# Designing a minibinder for a thioredoxin family protein

The target is a thioredoxin family protein from Edaphocola.

Target sequence: MSTFISGLISLLLLMAPPDKQHLSRFTEQASKEHKYIAVYFSGSDWCSHCHYFNNHVLQKDSIQQLINTYYVYYNADFPQRKKLPPEDKQLNDAWAEVLNPDGVFPMLVICDEQLQVKSRITRAHAIEAVTDTLKKYSNW

Starting binder, 80 residues: QEIVSEEQKKRNVEIIKRIRKKLENGELLDEDDNRDGGKAIRLIVENKQEEGIEELRKLLKFLPKDGALRSRVEAYLRRL

Co-folded model of the target and the binder:
Amino acid sequence: MSTFISGLISLLLLMAPPDKQHLSRFTEQASKEHKYIAVYFSGSDWCSHCHYFNNHVLQKDSIQQLINTYYVYYNADFPQRKKLPPEDKQLNDAWAEVLNPDGVFPMLVICDEQLQVKSRITRAHAIEAVTDTLKKYSNW
Amino acid sequence: QEIVSEEQKKRNVEIIKRIRKKLENGELLDEDDNRDGGKAIRLIVENKQEEGIEELRKLLKFLPKDGALRSRVEAYLRRL
Repeated sequence: MSTFISGLISLLLLMAPPDKQHLSRFTEQASKEHKYIAVYFSGSDWCSHCHYFNNHVLQKDSIQQLINTYYVYYNADFPQRKKLPPEDKQLNDAWAEVLNPDGVFPMLVICDEQLQVKSRITRAHAIEAVTDTLKKYSNW
Repeated sequence: QEIVSEEQKKRNVEIIKRIRKKLENGELLDEDDNRDGGKAIRLIVENKQEEGIEELRKLLKFLPKDGALRSRVEAYLRRL
């Protein structure tokens, strides 16, 4: 693709909300692969319920297999002590603006390539309900 | 856009002040703080609560740089 054409398109996109530019990699992959997107909102250095959800739900082999096979996956982390690389902070901020406007932690959000939310999974959900939800939005 | 009562507007401001005081005392925000704060920030900005917006600008000075509430405050204030 021509550098000059990319430059003009990028200039016009600066007139739109810039946060969505960071998400195009994920939405384009989801569209191309015909997959939903799964975004996990965590607080790795403060959120004890996020550690529990990760260790007892997300890390189960069956859940990992569903996510790895049928979803474009991203973990959007929001630390309070450690520092993120600037690119990761920008991407995490963009995901939160679209999918987690009220700051719920832990939360696993399923959305489509148009960023429309299909499901929000929180700490309160049983592993069976999480599994059923992930199967619902798989390509099976 | 959620329509809020005058009582809810007052509660939103009190939540922001409580979170700022917690941070001033050197405490980290927990899951409840982020949920309550996130909702309060959204409602303050969507309803253009002037007192609340002033409190959000004060809160920014204390928010963790990469934290979730800073992300929310910066995003919403940018739209004003």

All structures here are computed, and every effect on binding is inferred from those models rather than measured.

## 1. Tyrosine in place of Leu28

The binder's Leu28 sits in a loop, resting against the target's Gln80 and Arg81. Set against the starting design, our baseline, the tyrosine variant shows far weaker predicted binding. The ring reaches the same residues, but the binder's Pro64 and Asp66 lose contacts with that target loop, suggesting that extra bulk disturbs the fit.

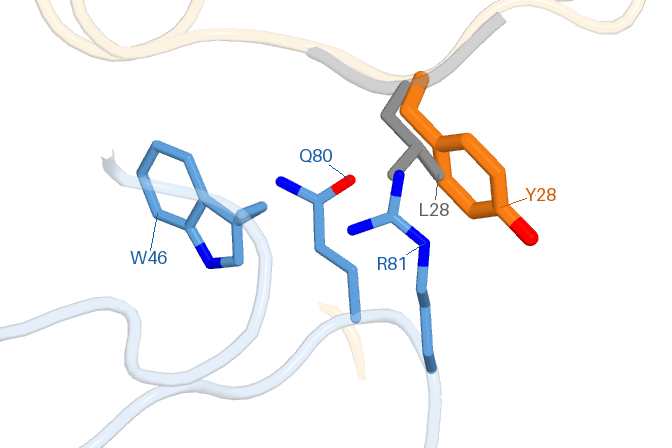
Tyrosine in place of Leu28, with the old side chain gray, the new one orange and target Trp46, Gln80 and Arg81 blue. The close-ups each come from a single predicted structure, whose polar contacts are dashed; only those that persist from model to model count as bonds in the text.

## 2. Alanine in place of Ser71

Ser71, in the binder's fourth helix, hydrogen-bonds to target Asp93. Upon mutation, the complex is predicted to form much less readily. Alanine still touches Asp93 but has no hydroxyl to offer the carboxylate. That bond may steady the neighboring binder loop, whose Pro64 and Asp66 also lose contacts.

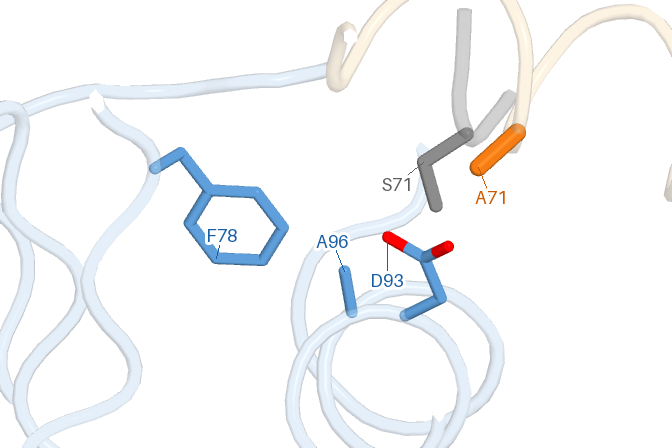
Alanine in place of Ser71, near target Phe78, Asp93 and Ala96.

## 3. Glutamate in place of Ala68

Binder Ala68, also in the fourth helix, lies against target Phe78 and Phe105. Swapping in glutamate is expected to leave a much weaker binder. Both rings stay in contact, but binder Arg35 loses its backbone hydrogen bond to target Gly103. Burying a charge against nonpolar rings is probably costly.

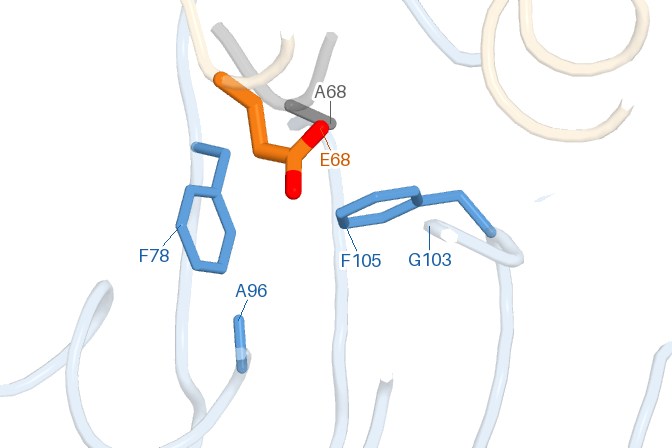
Glutamate in place of Ala68, near target Phe78, Ala96, Gly103 and Phe105.

## 4. Lysine in place of Ala68

Here a positive charge replaces the binder's methyl group beside target Phe78 and Phe105. Taken on its own, lysine appears to disfavor predicted binding strongly. The model cannot place this variant reliably, so its contacts are unknown, but the patch seems to resist charge of either sign.

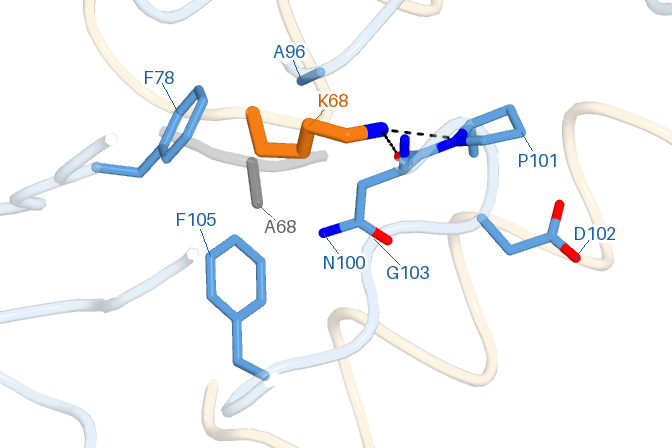
Lysine in place of Ala68, near target Phe78, Ala96, Asn100 to Gly103 and Phe105.

## 5. Phenylalanine in place of Leu28

We return to the binder leucine that meets target Gln80 and Arg81. What phenylalanine does to modelled binding is weaken it greatly. The local contacts persist, while binder Arg72 loses contacts with target Ala96 and Glu97. Since tyrosine fares similarly, the likely difficulty is the ring itself.

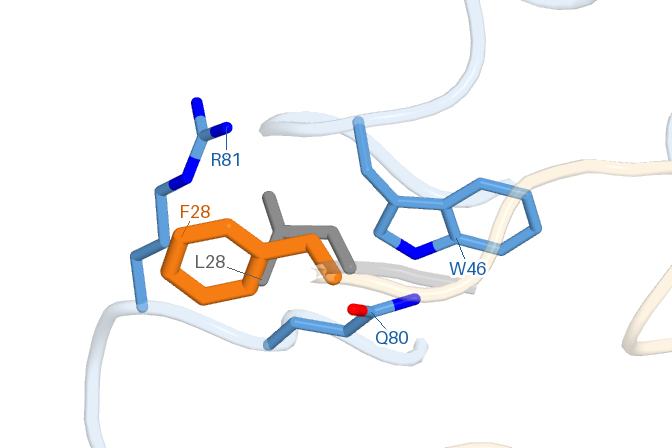
Phenylalanine in place of Leu28, near target Trp46, Gln80 and Arg81.

## 6. Tryptophan in place of Gly67

Gly67, in a binder loop, only grazes target Phe78 and Pro79. Compared with the baseline, the tryptophan variant has far inferior predicted binding. The indole reaches target Gln80, but binder Asp66 leaves target Pro79, and binder Arg78 loses its salt bridge to target Glu97. So large a group probably crowds the loops.

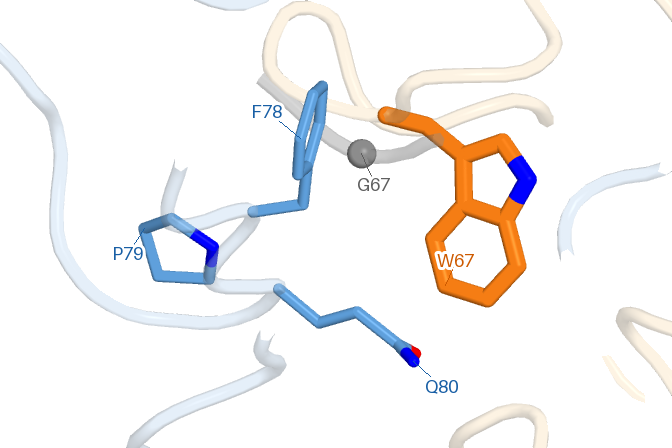
Tryptophan in place of Gly67, near target Phe78, Pro79 and Gln80.

## 7. Arginine in place of Gly38

Gly38, in the binder's second helix, brushes target Pro101 and Asp102. With arginine, the modelled complex forms about as readily, and the baseline stays. The new side chain forms a salt bridge with target Glu97 and a hydrogen bond to the Pro101 backbone. However, binder Arg42 loses its salt bridge to target Asp102, so gains and losses may cancel.

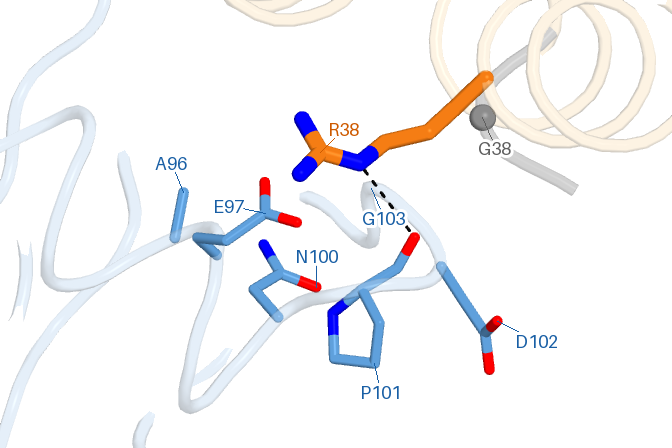
Arginine in place of Gly38, near target Ala96, Glu97 and Asn100 to Gly103.

## 8. Lysine in place of Asn34

Asn34, in the same binder helix, nestles against target Trp46 and Phe105. Introducing lysine is predicted to make a far weaker binder. No dependable arrangement of the complex emerges, so we can only suspect that a long, charged side chain suits these rings poorly.

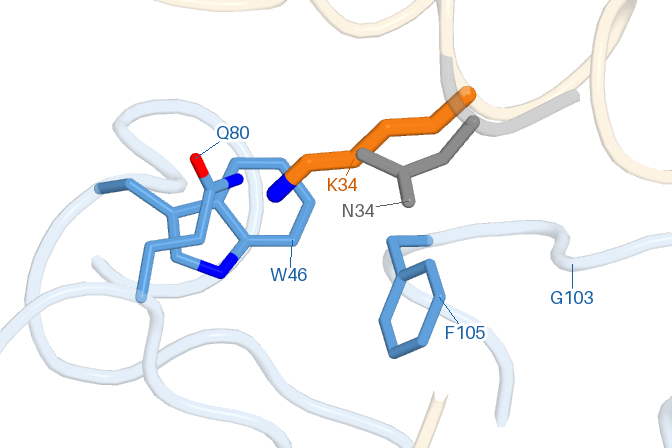
Lysine in place of Asn34, with the variant laid onto the earlier design's pose, near target Trp46, Gln80, Gly103 and Phe105.

## 9. Proline in place of Glu31

Binder Glu31, in the second helix, touches target Trp46, Cys47 and His49, hydrogen-bonding to the histidine's side chain and backbone. By itself, proline appears to disfavor computed binding heavily. The docking is too uncertain to read contacts from, but proline's rigid ring and missing amide hydrogen may distort the local backbone.

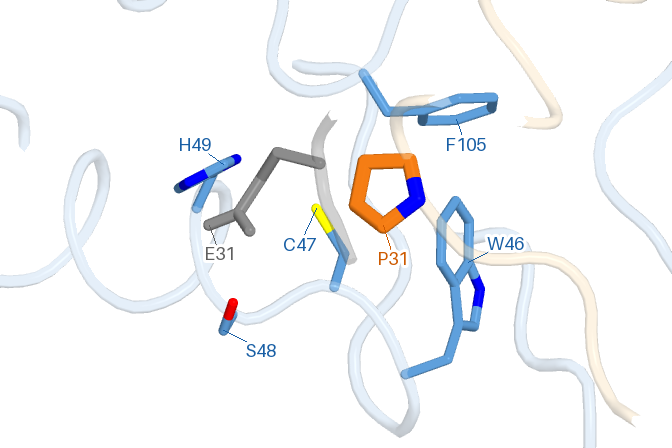
Proline in place of Glu31, near target Trp46 to His49 and Phe105.

## 10. Valine in place of Ala75

Ala75, in the binder's fourth helix, rests against target Glu97. The predicted effect of valine is to weaken binding. The contacts are unchanged and offer no explanation, although β-branched residues generally suit helices less well than alanine does.

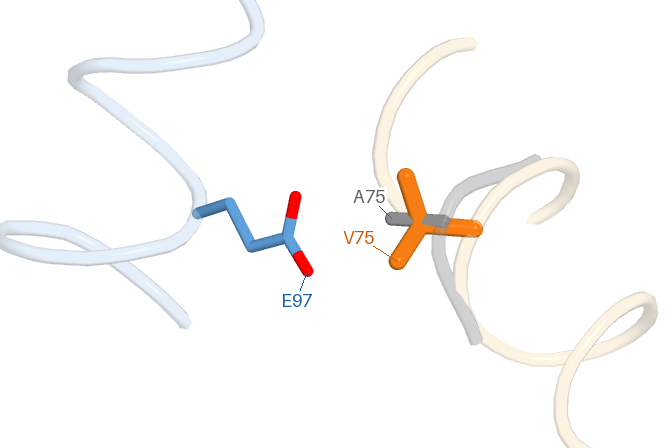
Valine in place of Ala75, beside target Glu97.

## 11. Lysine in place of Arg42

Arg42, in the binder's second helix, forms a salt bridge with target Asp102. Against the baseline, the lysine variant's predicted binding is inferior. Lysine keeps the charge but scarcely reaches the aspartate, suggesting that arginine's length and broad guanidinium group matter.

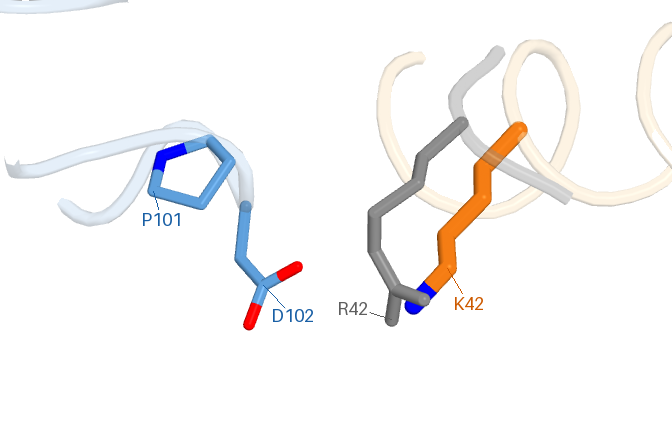
Lysine in place of Arg42, near target Pro101 and Asp102.

## 12. Histidine in place of Leu29

Leu29, in a binder loop, hydrogen-bonds through its backbone to target Gln80. Upon mutation, the complex is expected to form far less readily. Histidine keeps that bond and adds contact with Gln80, while binder Asp66 and Arg72 lose contacts with target Pro79 and Glu97, respectively. These shifts do not clearly explain so large a drop.

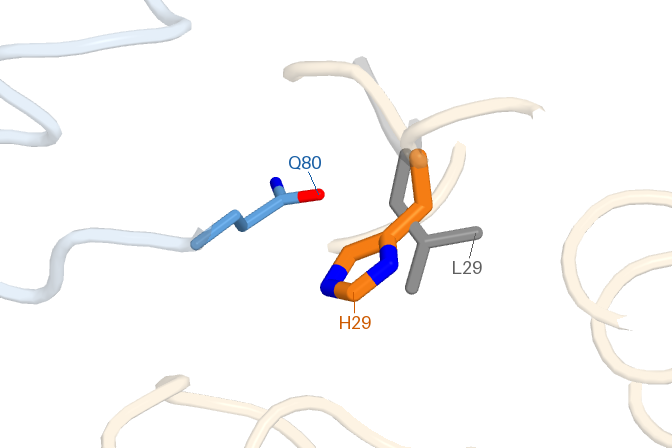
Histidine in place of Leu29, beside target Gln80.

## 13. Serine in place of Asp66

Asp66, in a binder loop, touches target Pro79, Leu84 and Lys89 and hydrogen-bonds to the Leu84 backbone. Swapping in serine gives a stronger predicted binder, which becomes the baseline. Serine keeps the Pro79 and Leu84 interactions but releases Lys89, which now forms a salt bridge with binder Glu74. A small, neutral side chain may make the same hydrogen bond at a lower cost in shedding water.

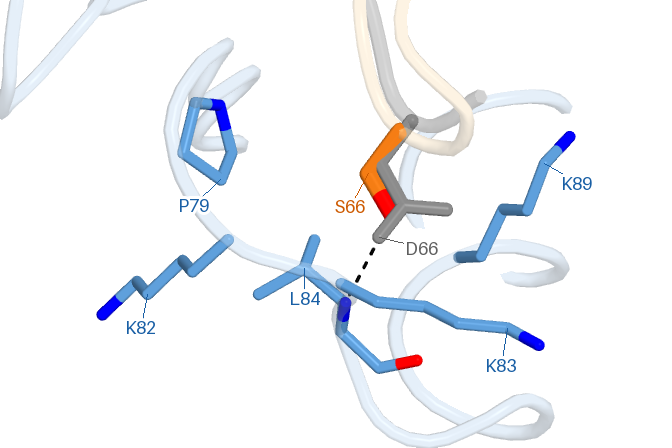
Serine in place of Asp66, near target Pro79, Lys82, Lys83, Leu84 and Lys89.

## 14. Phenylalanine in place of Ala68

In the Ser66 baseline, binder Ala68 still meets target Phe78 and Phe105. Taken on its own, phenylalanine appears to favor predicted binding, and it is carried forward with Ser66. The ring touches both phenylalanines plus target Ala96, Asp102 and Gly103, and binder Gly67 gains a backbone hydrogen bond to target Pro79. Given the glutamate and lysine results, this site seems to have spare room for nonpolar bulk.

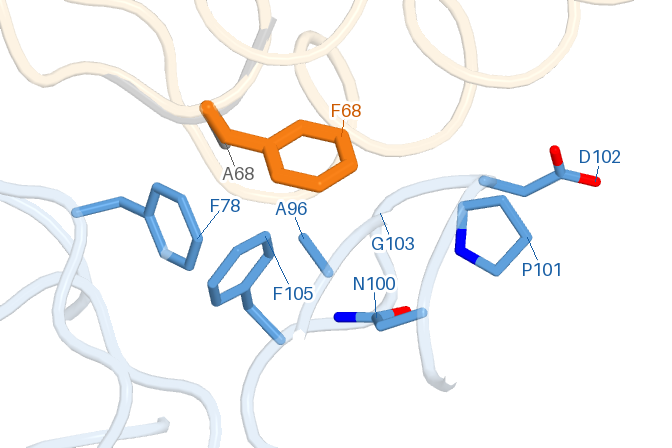
Phenylalanine in place of Ala68, near target Phe78, Ala96, Asn100 to Gly103 and Phe105.

## 15. Alanine in place of Glu31

Binder Glu31 now touches target Trp46, Cys47 and His49, with hydrogen bonds to Ser48 and His49. What alanine does to modelled binding is leave it roughly as is, so the baseline keeps glutamate. The hydrogen bonds vanish, and alanine merely skims target Trp46, Gly103 and Phe105. Those bonds evidently add little here, which suggests that proline's penalty, on the earlier baseline, comes from its backbone.

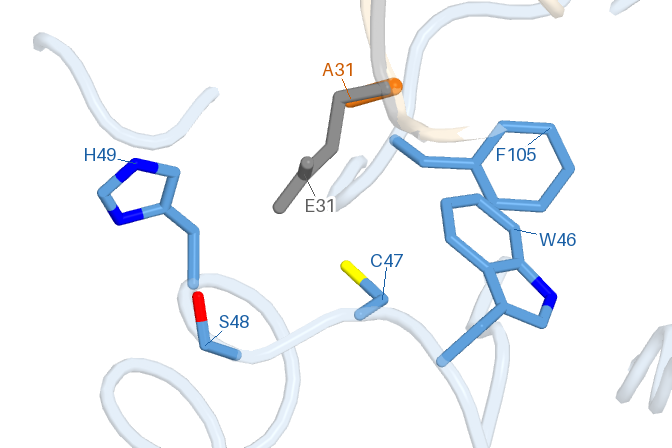
Alanine in place of Glu31, near target Trp46 to His49 and Phe105.

## 16. Serine in place of Gly67

Binder Gly67 now shares a backbone hydrogen bond with target Pro79. Set against the baseline, the serine variant is about equal in predicted binding, and glycine stays. The bond survives, as it needs no particular side chain. Unlike tryptophan, serine is apparently small enough to fit.

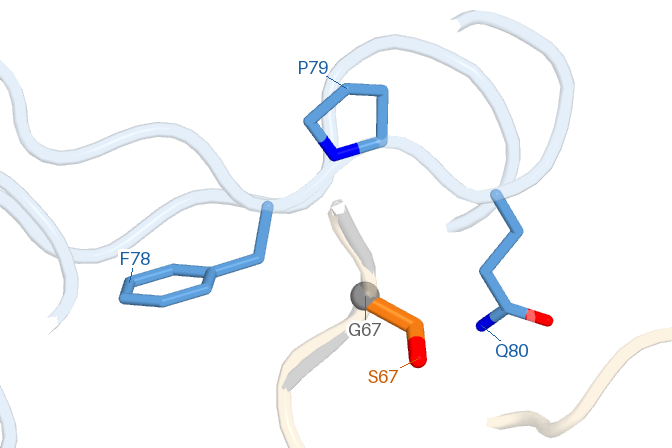
Serine in place of Gly67, near target Phe78, Pro79 and Gln80.

## What the predictions favor

The best design has serine in place of Asp66 and phenylalanine in place of Ala68. Its interface is modelled with confidence, and its predicted binding is far better than the starting design's.

Final sequence: QEIVSEEQKKRNVEIIKRIRKKLENGELLDEDDNRDGGKAIRLIVENKQEEGIEELRKLLKFLPKSGFLRSRVEAYLRRL

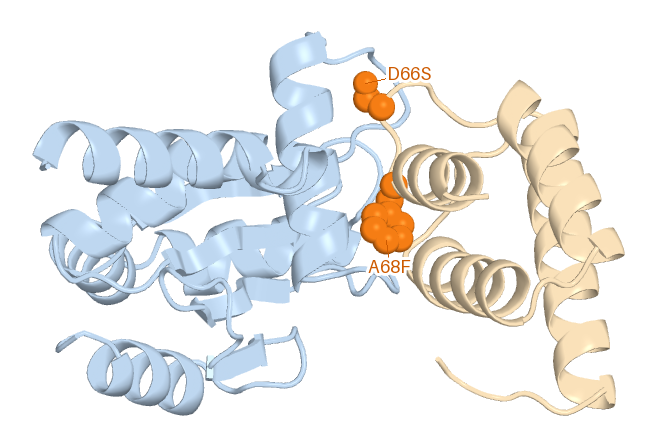
The final complex, with the target pale blue, the binder pale orange and the side chains that differ from the start as orange spheres.

The predictions favor an aromatic, uncharged side chain at binder position 68, against target Phe78 and Phe105. Beside it, they favor small residues along the target loop containing Pro79 and Leu84: serine at 66, and glycine or serine at 67. Among polar contacts, they favor keeping binder Ser71 for target Asp93 and binder Arg42 for target Asp102.

The binder's Leu28, Leu29, Asn34 and Ala75 each outperform the replacements tried, while alanine at 31 and arginine at 38 are tolerated without gain. The models argue against charge at 68, lysine at 34 or 42, aromatic rings at 28, histidine at 29, proline at 31, tryptophan at 67 and valine at 75.